# Tuning an antibody Fv against a bacterial dTMP kinase

The target is a bacterial dTMP kinase: MSSKLCPKIILEGTRLTLKTEIAFALNEHPRIVGPRRYQYHSPVISAEWCAFTNYPWGRGLINFEPQEEELAMETYRTWARLFELLKYYSWIIDRFHISTVAYQLQAHGRRYDFRWLEERLMPLGFHVVFCTRKPESFARAREERIKVSGKPSQYDNVDVFVNEQELVRSLVGGSLLPHMELDISDSNVPKAVERIADWLESVGGLYAQY

The starting binder is an antibody Fv: VH: QVQLQESGPGLVAPSQSLSITCTVSGFSLTRYDVNWVRQPPGKGLEWLGMILTSGNTYYNSALKSRLSISKDNSKSQVFLKMNSLHTDDTARYYCAREDNSAMDYWGQGTTLTVSS VL: DIVLTQSPASLSASVGETVTITCRASGNVKNFLAWYQQKQGKSPQLLVYYASSLADGVPSRFSGSGSGTQYSLKINSLQPDDFGSYYCQHSYEAPFTFGGGTKLEIK

Predicted structure:
């Protein structure tokens, strides 16, 4: 009997790197979820910004305030336990602990160590895809996002994204999890998904290894 | 090889402003945070502040109203400015690179004397 | 702000002895605690980061330990080159304060 298709993918990166679009495309792609389109064996985890408050655009696992730290850490422990219990389940995570480290240092000057989490995730086959853009590509991405955004001014200074990308690159480089850098400067989501699938196949990340 | 070198005015009168430049080589300011630390003569180390790769800054709570840290990534320079100097600001001033949440490379430091 | 209290403030010891310097934090620093050595007239040098990890090139006779609010630096088999001042620093939440220092004198 062949092993079960059960990739476990964490997408990291700044705004304007199409992580959400890639997450949805992965969740429909036969190399990731098998031949049954729209029959999803796991949810995309993507709502961390609002899980801790009863209003839109609130706080969650990445942007918690200092008084919510215990809630955030218990949530991470609970996710890790759920992943261990459901080890043959596929997961697509739109930002996770690496984004939390970057955000909390920048917003609150506070550091978090997630080595304990990565030690639990690594034997389960979690893989990190770090979505990036060349610096000059951020301006083009901003223009495309502005066409559909209700708040175009939030993208006025693209240097913020370039600098944040370097912080995230450093954090990804220090990760225990297998990782790849995915340049999405051409905004080609279908090609990006094929490259992720190719990489996962090459490193044994598509199937259970237990 | 990683190097940091501070340069400053040496002697400044009270109530004036200080500007110290940290010039770095062997690493990029887009990849590493930089801290500022001072040491009064015969005394211990005092953390002044830091600038993240993103440009965000954090400061010593007691000095926050007088401090400003900025950088120019293209020139590989980090700047410390301090206003309203008084004699208690006499110290050796260091810049240091951060890695693994600690300062792994330090400059030689530059001495500032605040005297009338 | 988190305050770090080092003890002792000064210490005399002989070559070959083992010494321990302590650092107590006023709040939990979650192992974001570093130790620095400063020899007379020199810049500080990193010894230990993240409570117990030795920096590159630091002799194994140095070791860091602790958690929460209590941390220690141990120096086994003191050498003449070990005299100087020692500082702890936390890097958990800004401001990233230093301890008051420990002056180690070799007899």
């Amino acid at each position: 009997m062949s092993s079960k298709l059960c990739p476990k993918i964490i997408l990291e990166g700044t705004r304007l790197t199409l992580k959400t679009e890639i997450a949805f495309a992965l969740n429909e792609h036969p190399r990731i979820v098998g031949p049954r389109r729209y029959q999803y064996h796991s949810p995309v985890i993507s709502a961390e910004w609002c899980a801790f408050t009863n209003y839109p655009w609130g706080r969650g696992l990445i942007n918690f305030e200092p008084q919510e730290e215990e809630l955030a850490m218990e949530t991470y422990r609970t996710w890790a336990r759920l992943f261990e219990l459901l080890k043959y389940y596929s997961w697509i995570i739109d930002r996770f602990h690496i984004s939390t480290v970057a955000y909390q240092l920048q917003a609150h000057g506070r550091r978090y160590d997630f080595r304990w989490l990565e030690e639990r995730l690594m034997p389960l086959g979690f893989h990190v895809v770090f979505c990036t853009r060349k610096p000059e590509s951020f301006a083009r991405a901003r223009e495309e996002r502005i066409k559909v955004s209700g708040k175009p001014s939030q993208y006025d200074n693209v240097d913020v994204f370039v600098n944040e990308q370097e912080l995230v690159r450093s954090l990804v480089g220090g990760s225990l999890l297998p990782h790849m850098e995915l340049d999405i400067s051409d905004s080609n989501v279908p090609k990006a998904v094929e490259r992720i699938a190719d990489w996962l196949e090459s490193v044994g990340g598509l199937y259970a290894q237990y | 090889q990683v190097q940091l070198q501070e340069s400053g005015p040496g002697l400044v009168a009270p109530s004036q402003s200080l500007s110290i430049t940290c010039t770095v080589s062997g690493f990029s300011l887009t990849r590493y945070d930089v801290n500022w630390v001072r040491q009064p003569p015969g005394k211990g180390l005092e953390w002044l502040g830091m600038i993240l790769t993103s440009g965000n800054t954090y400061y010593n709570s007691a000095l926050k109203s007088r401090l400003s840290i900025s950088k120019d990534n293209s020139k590989s320079q980090v700047f410390l400015k301090m206003n309203s100097l008084h004699t208690d600001d006499t110290a050796r001033y260091y810049c240091a690179r951060e890695d693994n949440s600690a300062m792994d490379y330090w400059g030689q430091g530059t001495t500032l004397t605040v005297s009338s | 702000d988190i305050v770090l209290t080092q003890s002792p403030a000064s210490l005399s010891a002989s070559v070959g002895e083992t010494v321990t310097i302590t650092c107590r934090a006023s709040g939990n620093v979650k192992n974001f605690l570093a130790w620095y050595q400063q020899k007379q007239g020199k810049s500080p040098q990193l010894l230990v980061y993240y409570a117990s990890s030795l920096a590159d090139g630091v002799p194994s006779r140095f070791s860091g330990s602790g958690s929460g609010t209590q941390y220690s630096l141990k120096i086994n088999s003191l050498q003449p080159d070990d005299f100087g001042s020692y500082y702890c620093q936390h890097s958990y939440e800004a401001p990233f304060t230093f301890g008051g220092g420990t002056k180690l004198e070799i007899k």

Residues are numbered sequentially along each chain, not by an antibody scheme. Binder residues carry a VH or VL label, and all others belong to the target.

The site centers on a loop running from Gly109 to Asp113. Beside it lie helical residues Leu105, Gln106 and His108, another helical stretch from Asn163 to Ser170, and Glu69. VH CDR-H2 faces Leu105, Gln106 and Asn163, while CDR-H3 and VL gather around the loop, where Arg111 forms a salt bridge with VH Glu98.

All structures and outcomes described here are computed predictions, with no experiment behind them. Each mutant is built on the best design so far and compared with it.

## Around Gln106 and the Arg111 loop

The first mutant combines VH Y58S with VL F32K. VH Tyr58 hydrogen-bonds to the backbone of Leu105, Gln106 and Gly109 and packs against His108 and Gly109, while VL Phe32 lies against Arg111, Tyr112 and Asp113. The pair is predicted to impair binding severely and is dropped. No reliable pose emerges, so the new contacts are unknown. Losing aromatic surface on both chains is a plausible cause, but the blame cannot be divided between the mutations.

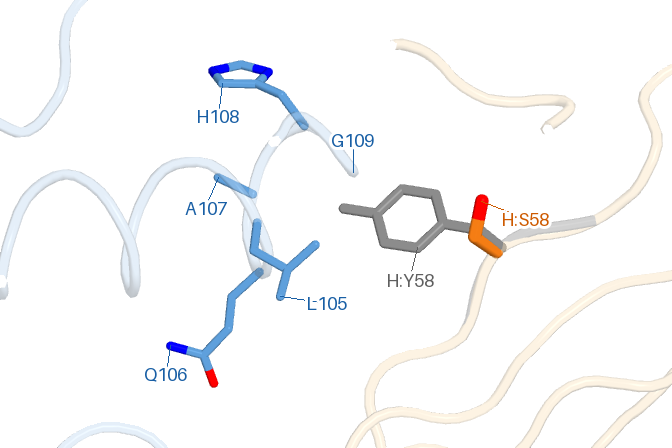
VH Y58S, laid onto the earlier design's pose near Leu105, Gln106, His108 and Gly109, with the old side chain gray, the new one orange and target residues blue. In every panel, a dashed line is a polar contact in that particular model; the description keeps to bonds found in a majority of the models.

VH S54D replaces a serine that hydrogen-bonds to Gln106 and touches Asn163. Predicted affinity is lower, and the serine stays. The complex cannot be modelled with confidence, but aspartate may be hard to accommodate: it is larger, costly to strip of water, and brings a negative charge near Glu164.

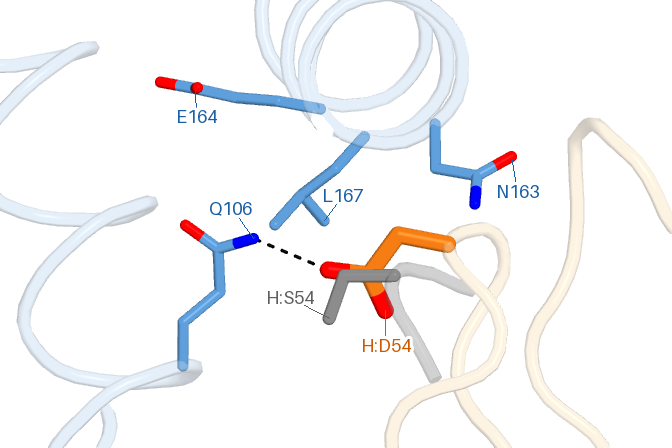
VH S54D with Gln106, Asn163, Glu164 and Leu167.

VH L52F puts an aromatic ring in place of a leucine that rests on Leu105 and Gln106. This mutant comes out far behind in the prediction and is discarded. Its pose is uncertain. Both side chains are hydrophobic, so the likely problem is shape, with a rigid ring fitting poorly where leucine sits comfortably.

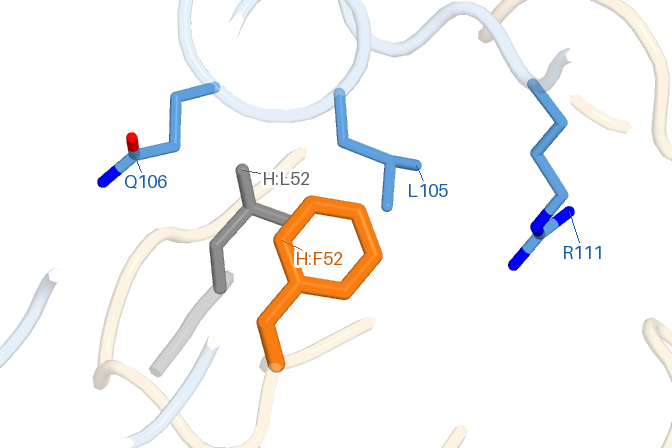
VH L52F beside Leu105, Gln106 and Arg111.

In CDR-L3, VL S91Q lengthens a residue whose backbone hydrogen-bonds to Arg111. The modelled interaction gets much weaker, with no dependable pose, so serine is retained. Glutamine has the same backbone atoms, which suggests that its longer side chain crowds the space around Arg111.

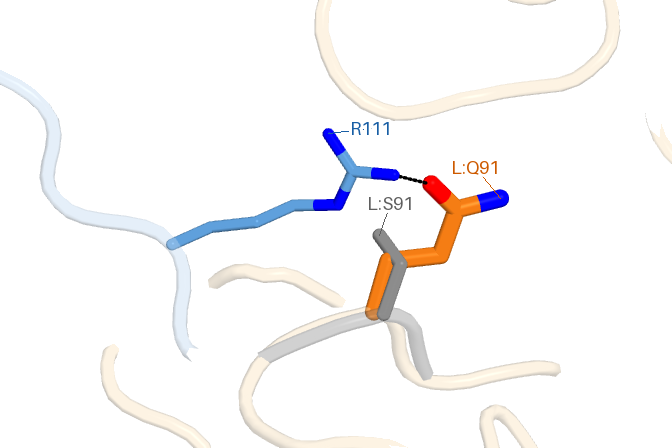
VL S91Q next to Arg111.

VL Y50N changes a tyrosine that both packs against Asp113 and hydrogen-bonds to it. Predicted affinity falls, and the mutation is left behind. The model settles on no clear arrangement. Asparagine can also donate hydrogen bonds, but it probably lacks the reach and broad surface of tyrosine.

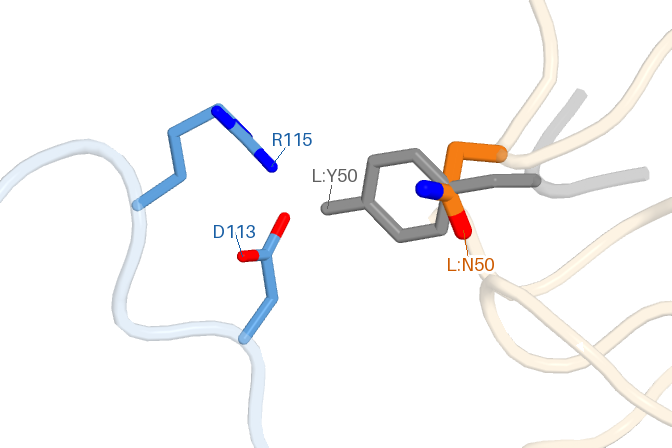
VL Y50N near Asp113 and Arg115.

The next mutant pairs VH T30K with VL F32M. VH Thr30 touches Glu166, and VL Phe32 covers Arg111 through Asp113. Together they are predicted to impair binding greatly, so the starting design remains the best so far. Without a trustworthy pose, there is no telling whether the lysine reaches Glu166. Flexible methionine may be a poor substitute for a flat ring, although either mutation could be responsible.

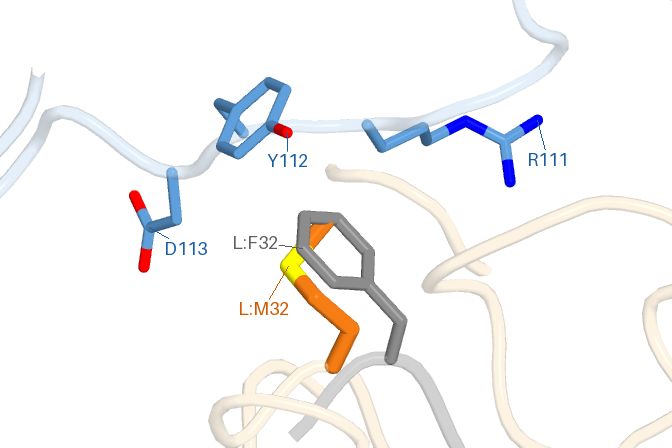
VL F32M against Arg111, Tyr112 and Asp113.

VH N56V replaces an asparagine that hydrogen-bonds to the backbone of Gln106. Predicted affinity is much higher, and this mutant becomes the best design so far. Valine only grazes Gln106, so the contacts do not explain the size of the gain. Perhaps the branched side chain steadies CDR-H2, or the old hydrogen bond scarcely repaid the cost of removing water from asparagine.

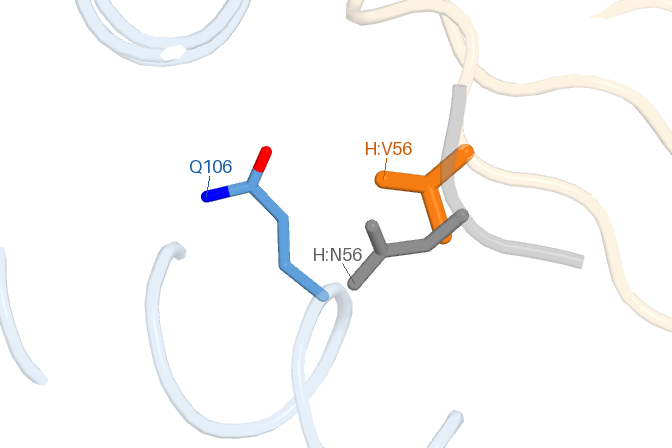
VH N56V beside Gln106.

With VH Val56 in place, VH S54W exchanges the serine contacting Gln106 and Asn163 for tryptophan. The mutant falls far behind in the prediction and is set aside. Tryptophan still hydrogen-bonds to Gln106 and packs against Gln106, Asn163 and Leu167, so the contacts alone do not account for the loss. Taken with the aspartate result, this suggests that the position suits a small, neutral residue, and that extra contact need not mean a better fit.

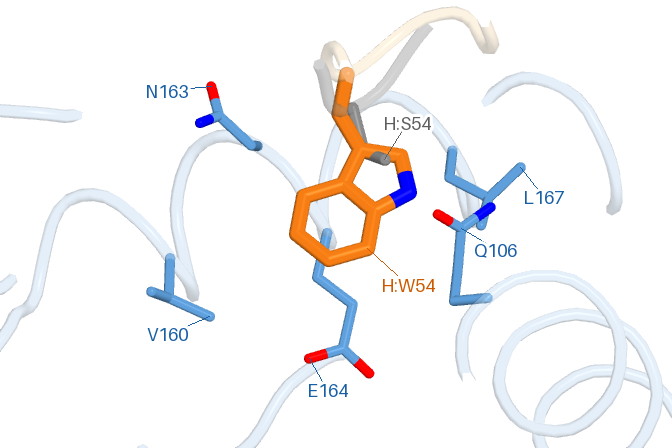
VH S54W among Gln106, Val160, Asn163, Glu164 and Leu167.

VL F32H alters only the ring that lies against Arg111, Tyr112 and Asp113. The modelled interaction becomes far weaker, and phenylalanine is kept. No convincing pose is found. Histidine is aromatic but smaller and more polar, so the loop seems to need a broad, nonpolar face here. That inference also fits the earlier double mutants carrying lysine or methionine at this position.

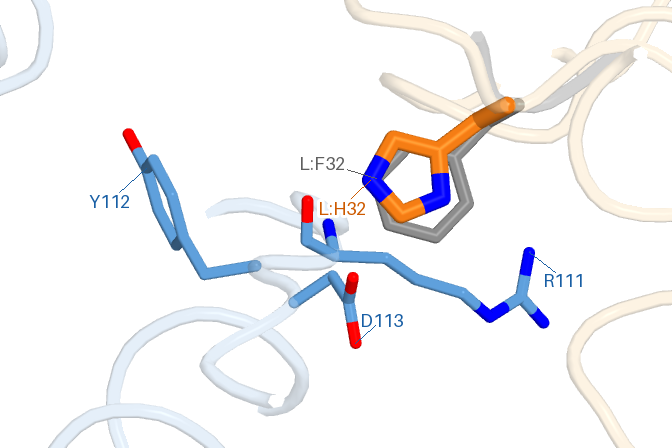
VL F32H with Arg111, Tyr112 and Asp113.

## The helices facing CDR-H1 and CDR-H2

VH G55R adds a long, charged side chain where glycine makes no lasting contact with the target. It is predicted to improve binding and joins VH Val56 in the best design so far. The arginine hydrogen-bonds to Asn163, and neighboring VH Ser54 now packs against Leu167. Arginine probably helps by reaching a previously unused part of the helix, and its charge may suit nearby Glu164 and Glu166, though no salt bridge is seen.

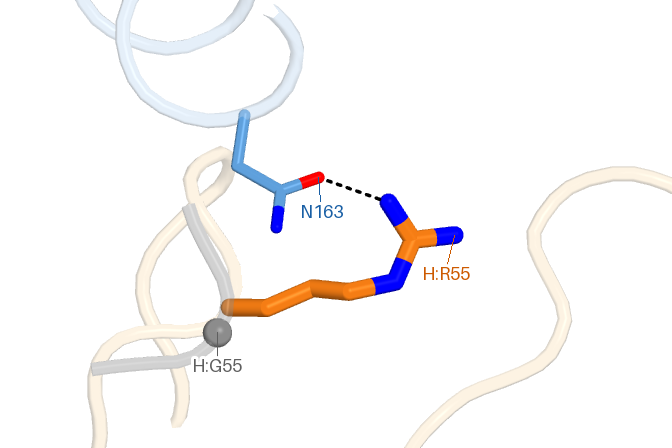
VH G55R near Asn163.

VH D33H and VH Y58F arrive together. VH Asp33 only brushes Arg111, whereas VH Tyr58 starts out hydrogen-bonded to the target backbone around Gln106 and Gly109. The double mutant comes out ahead in the prediction, and both mutations are carried forward. Histidine lightly touches Leu105, Arg111 and Leu167, while phenylalanine packs on Leu105, Gln106 and Gly109 without the tyrosine's hydrogen bonds. A backbone hydrogen bond from VH Arg31 to Ser170 also disappears. Neither mutation can be credited alone, but alongside the earlier serine mutant, the result suggests that the ring at VH position 58 matters more than its hydroxyl.

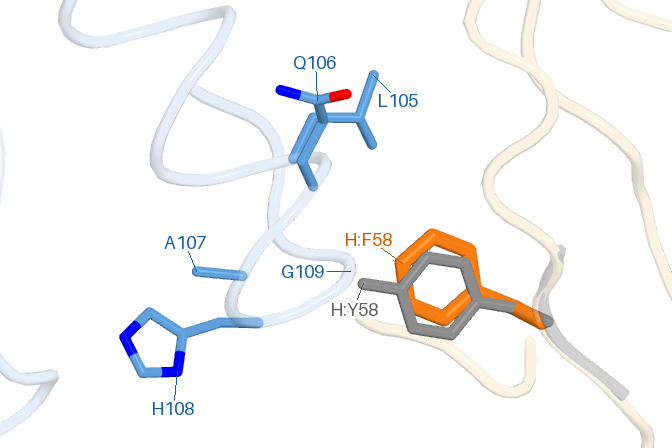
VH Y58F beside Leu105, Gln106, His108 and Gly109.

VH T53I replaces a threonine that hydrogen-bonds to the backbone of Leu167. The modelled interaction gets stronger, making this the best design so far. Isoleucine packs against Glu166 and Leu167. It keeps threonine's branched shape while adding hydrocarbon surface, which probably suits the leucine and the nonpolar stem of the glutamate.

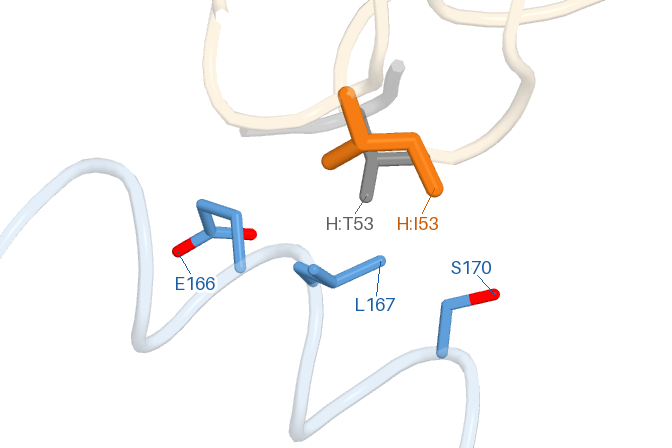
VH T53I with Glu166, Leu167 and Ser170.

## CDR-H3 and CDR-L3 at Arg111

VH S101K changes a serine that touches Arg111 and hydrogen-bonds to it. Predicted affinity is about the same, and the mutation is not adopted. Lysine finds no stable partner, as might be expected beside another positive charge. However, VH Asn100 gains a hydrogen bond to Ser170 and VL Tyr92 gains one to Arg110, which may offset the loss.

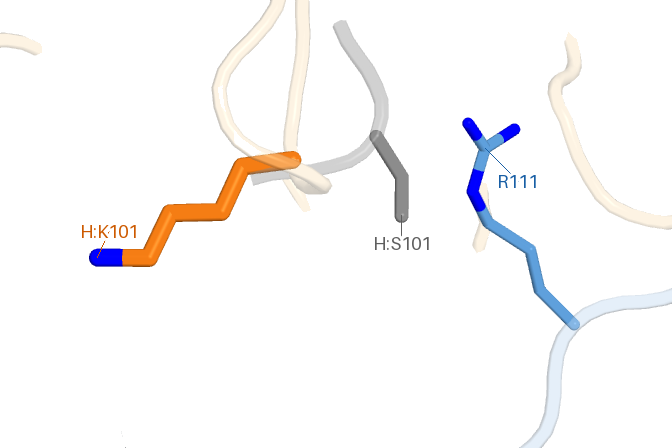
VH S101K next to Arg111.

VL F96L swaps a ring that packs against Arg111 for a smaller aliphatic side chain. The mutant comes out roughly level in the prediction, so phenylalanine stays. Leucine makes only faint contact with Arg111, and VH Ser101 loses its hold on that residue, while VL Ser91 now packs against it. The surroundings of Arg111 seem able to rearrange at little net cost.

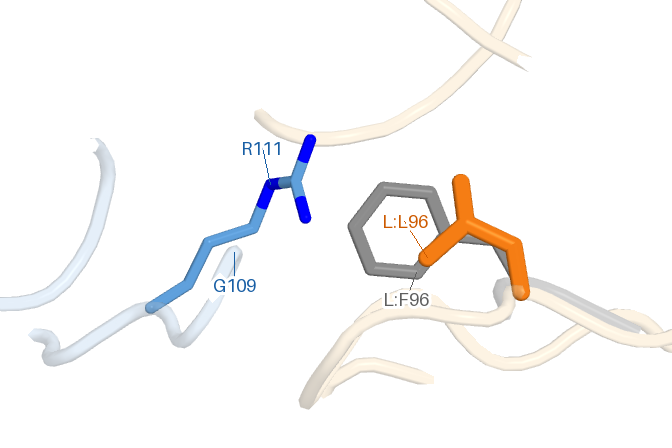
VL F96L near Gly109 and Arg111.

## The resulting Fv

The best design overall carries VH D33H, T53I, G55R, N56V and Y58F, with VL unchanged. Its predicted affinity is far higher than that of the start, and its interface is modelled with confidence. In this model, VH Val56 packs on Gln106, and VH Arg55 rests against Asn163 without the earlier hydrogen bond.

Its sequence is: VH: QVQLQESGPGLVAPSQSLSITCTVSGFSLTRYHVNWVRQPPGKGLEWLGMILISRVTFYNSALKSRLSISKDNSKSQVFLKMNSLHTDDTARYYCAREDNSAMDYWGQGTTLTVSS VL: DIVLTQSPASLSASVGETVTITCRASGNVKNFLAWYQQKQGKSPQLLVYYASSLADGVPSRFSGSGSGTQYSLKINSLQPDDFGSYYCQHSYEAPFTFGGGTKLEIK

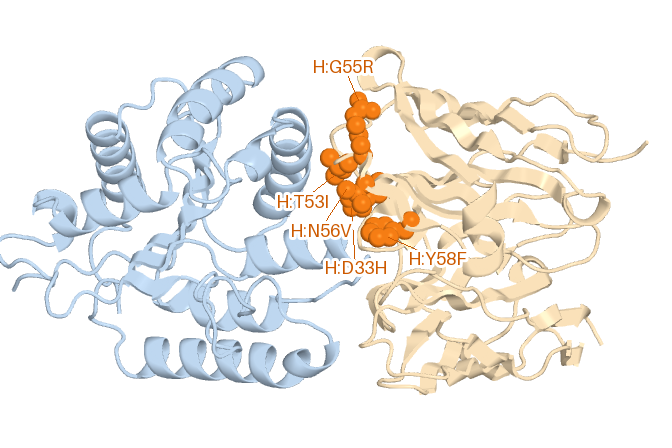
The whole final complex, with the target pale blue, the binder pale orange and side chains that differ from the start shown as orange spheres.

## What this target wants from a binder

At the Gly109 to Asp113 loop, the predictions favor the original aromatic residues VL Phe32 and VL Tyr50, with a small serine at VL 91. Salt bridges from VH Glu98 to Arg111, VL Glu93 to Arg110 and VL Lys30 to Glu69 also hold this region, as do backbone hydrogen bonds from VL Tyr92 and VL Ala94, although none of these residues was varied. VH 101 and VL 96 appear more tolerant.

Along the helices, the predictions favor closely fitting nonpolar side chains in VH: leucine at 52, isoleucine at 53 and valine at 56. They also favor a small serine at 54, an arginine at 55 reaching Asn163, and phenylalanine at 58 together with histidine at 33.

The models argue against extra bulk at VH 52, VH 54 or VL 91, negative charge at VH 54, and smaller, more polar replacements for VL Phe32 or VL Tyr50. Hydrogen bonds from CDR-H2 to the target backbone, by contrast, can be given up while predicted binding improves.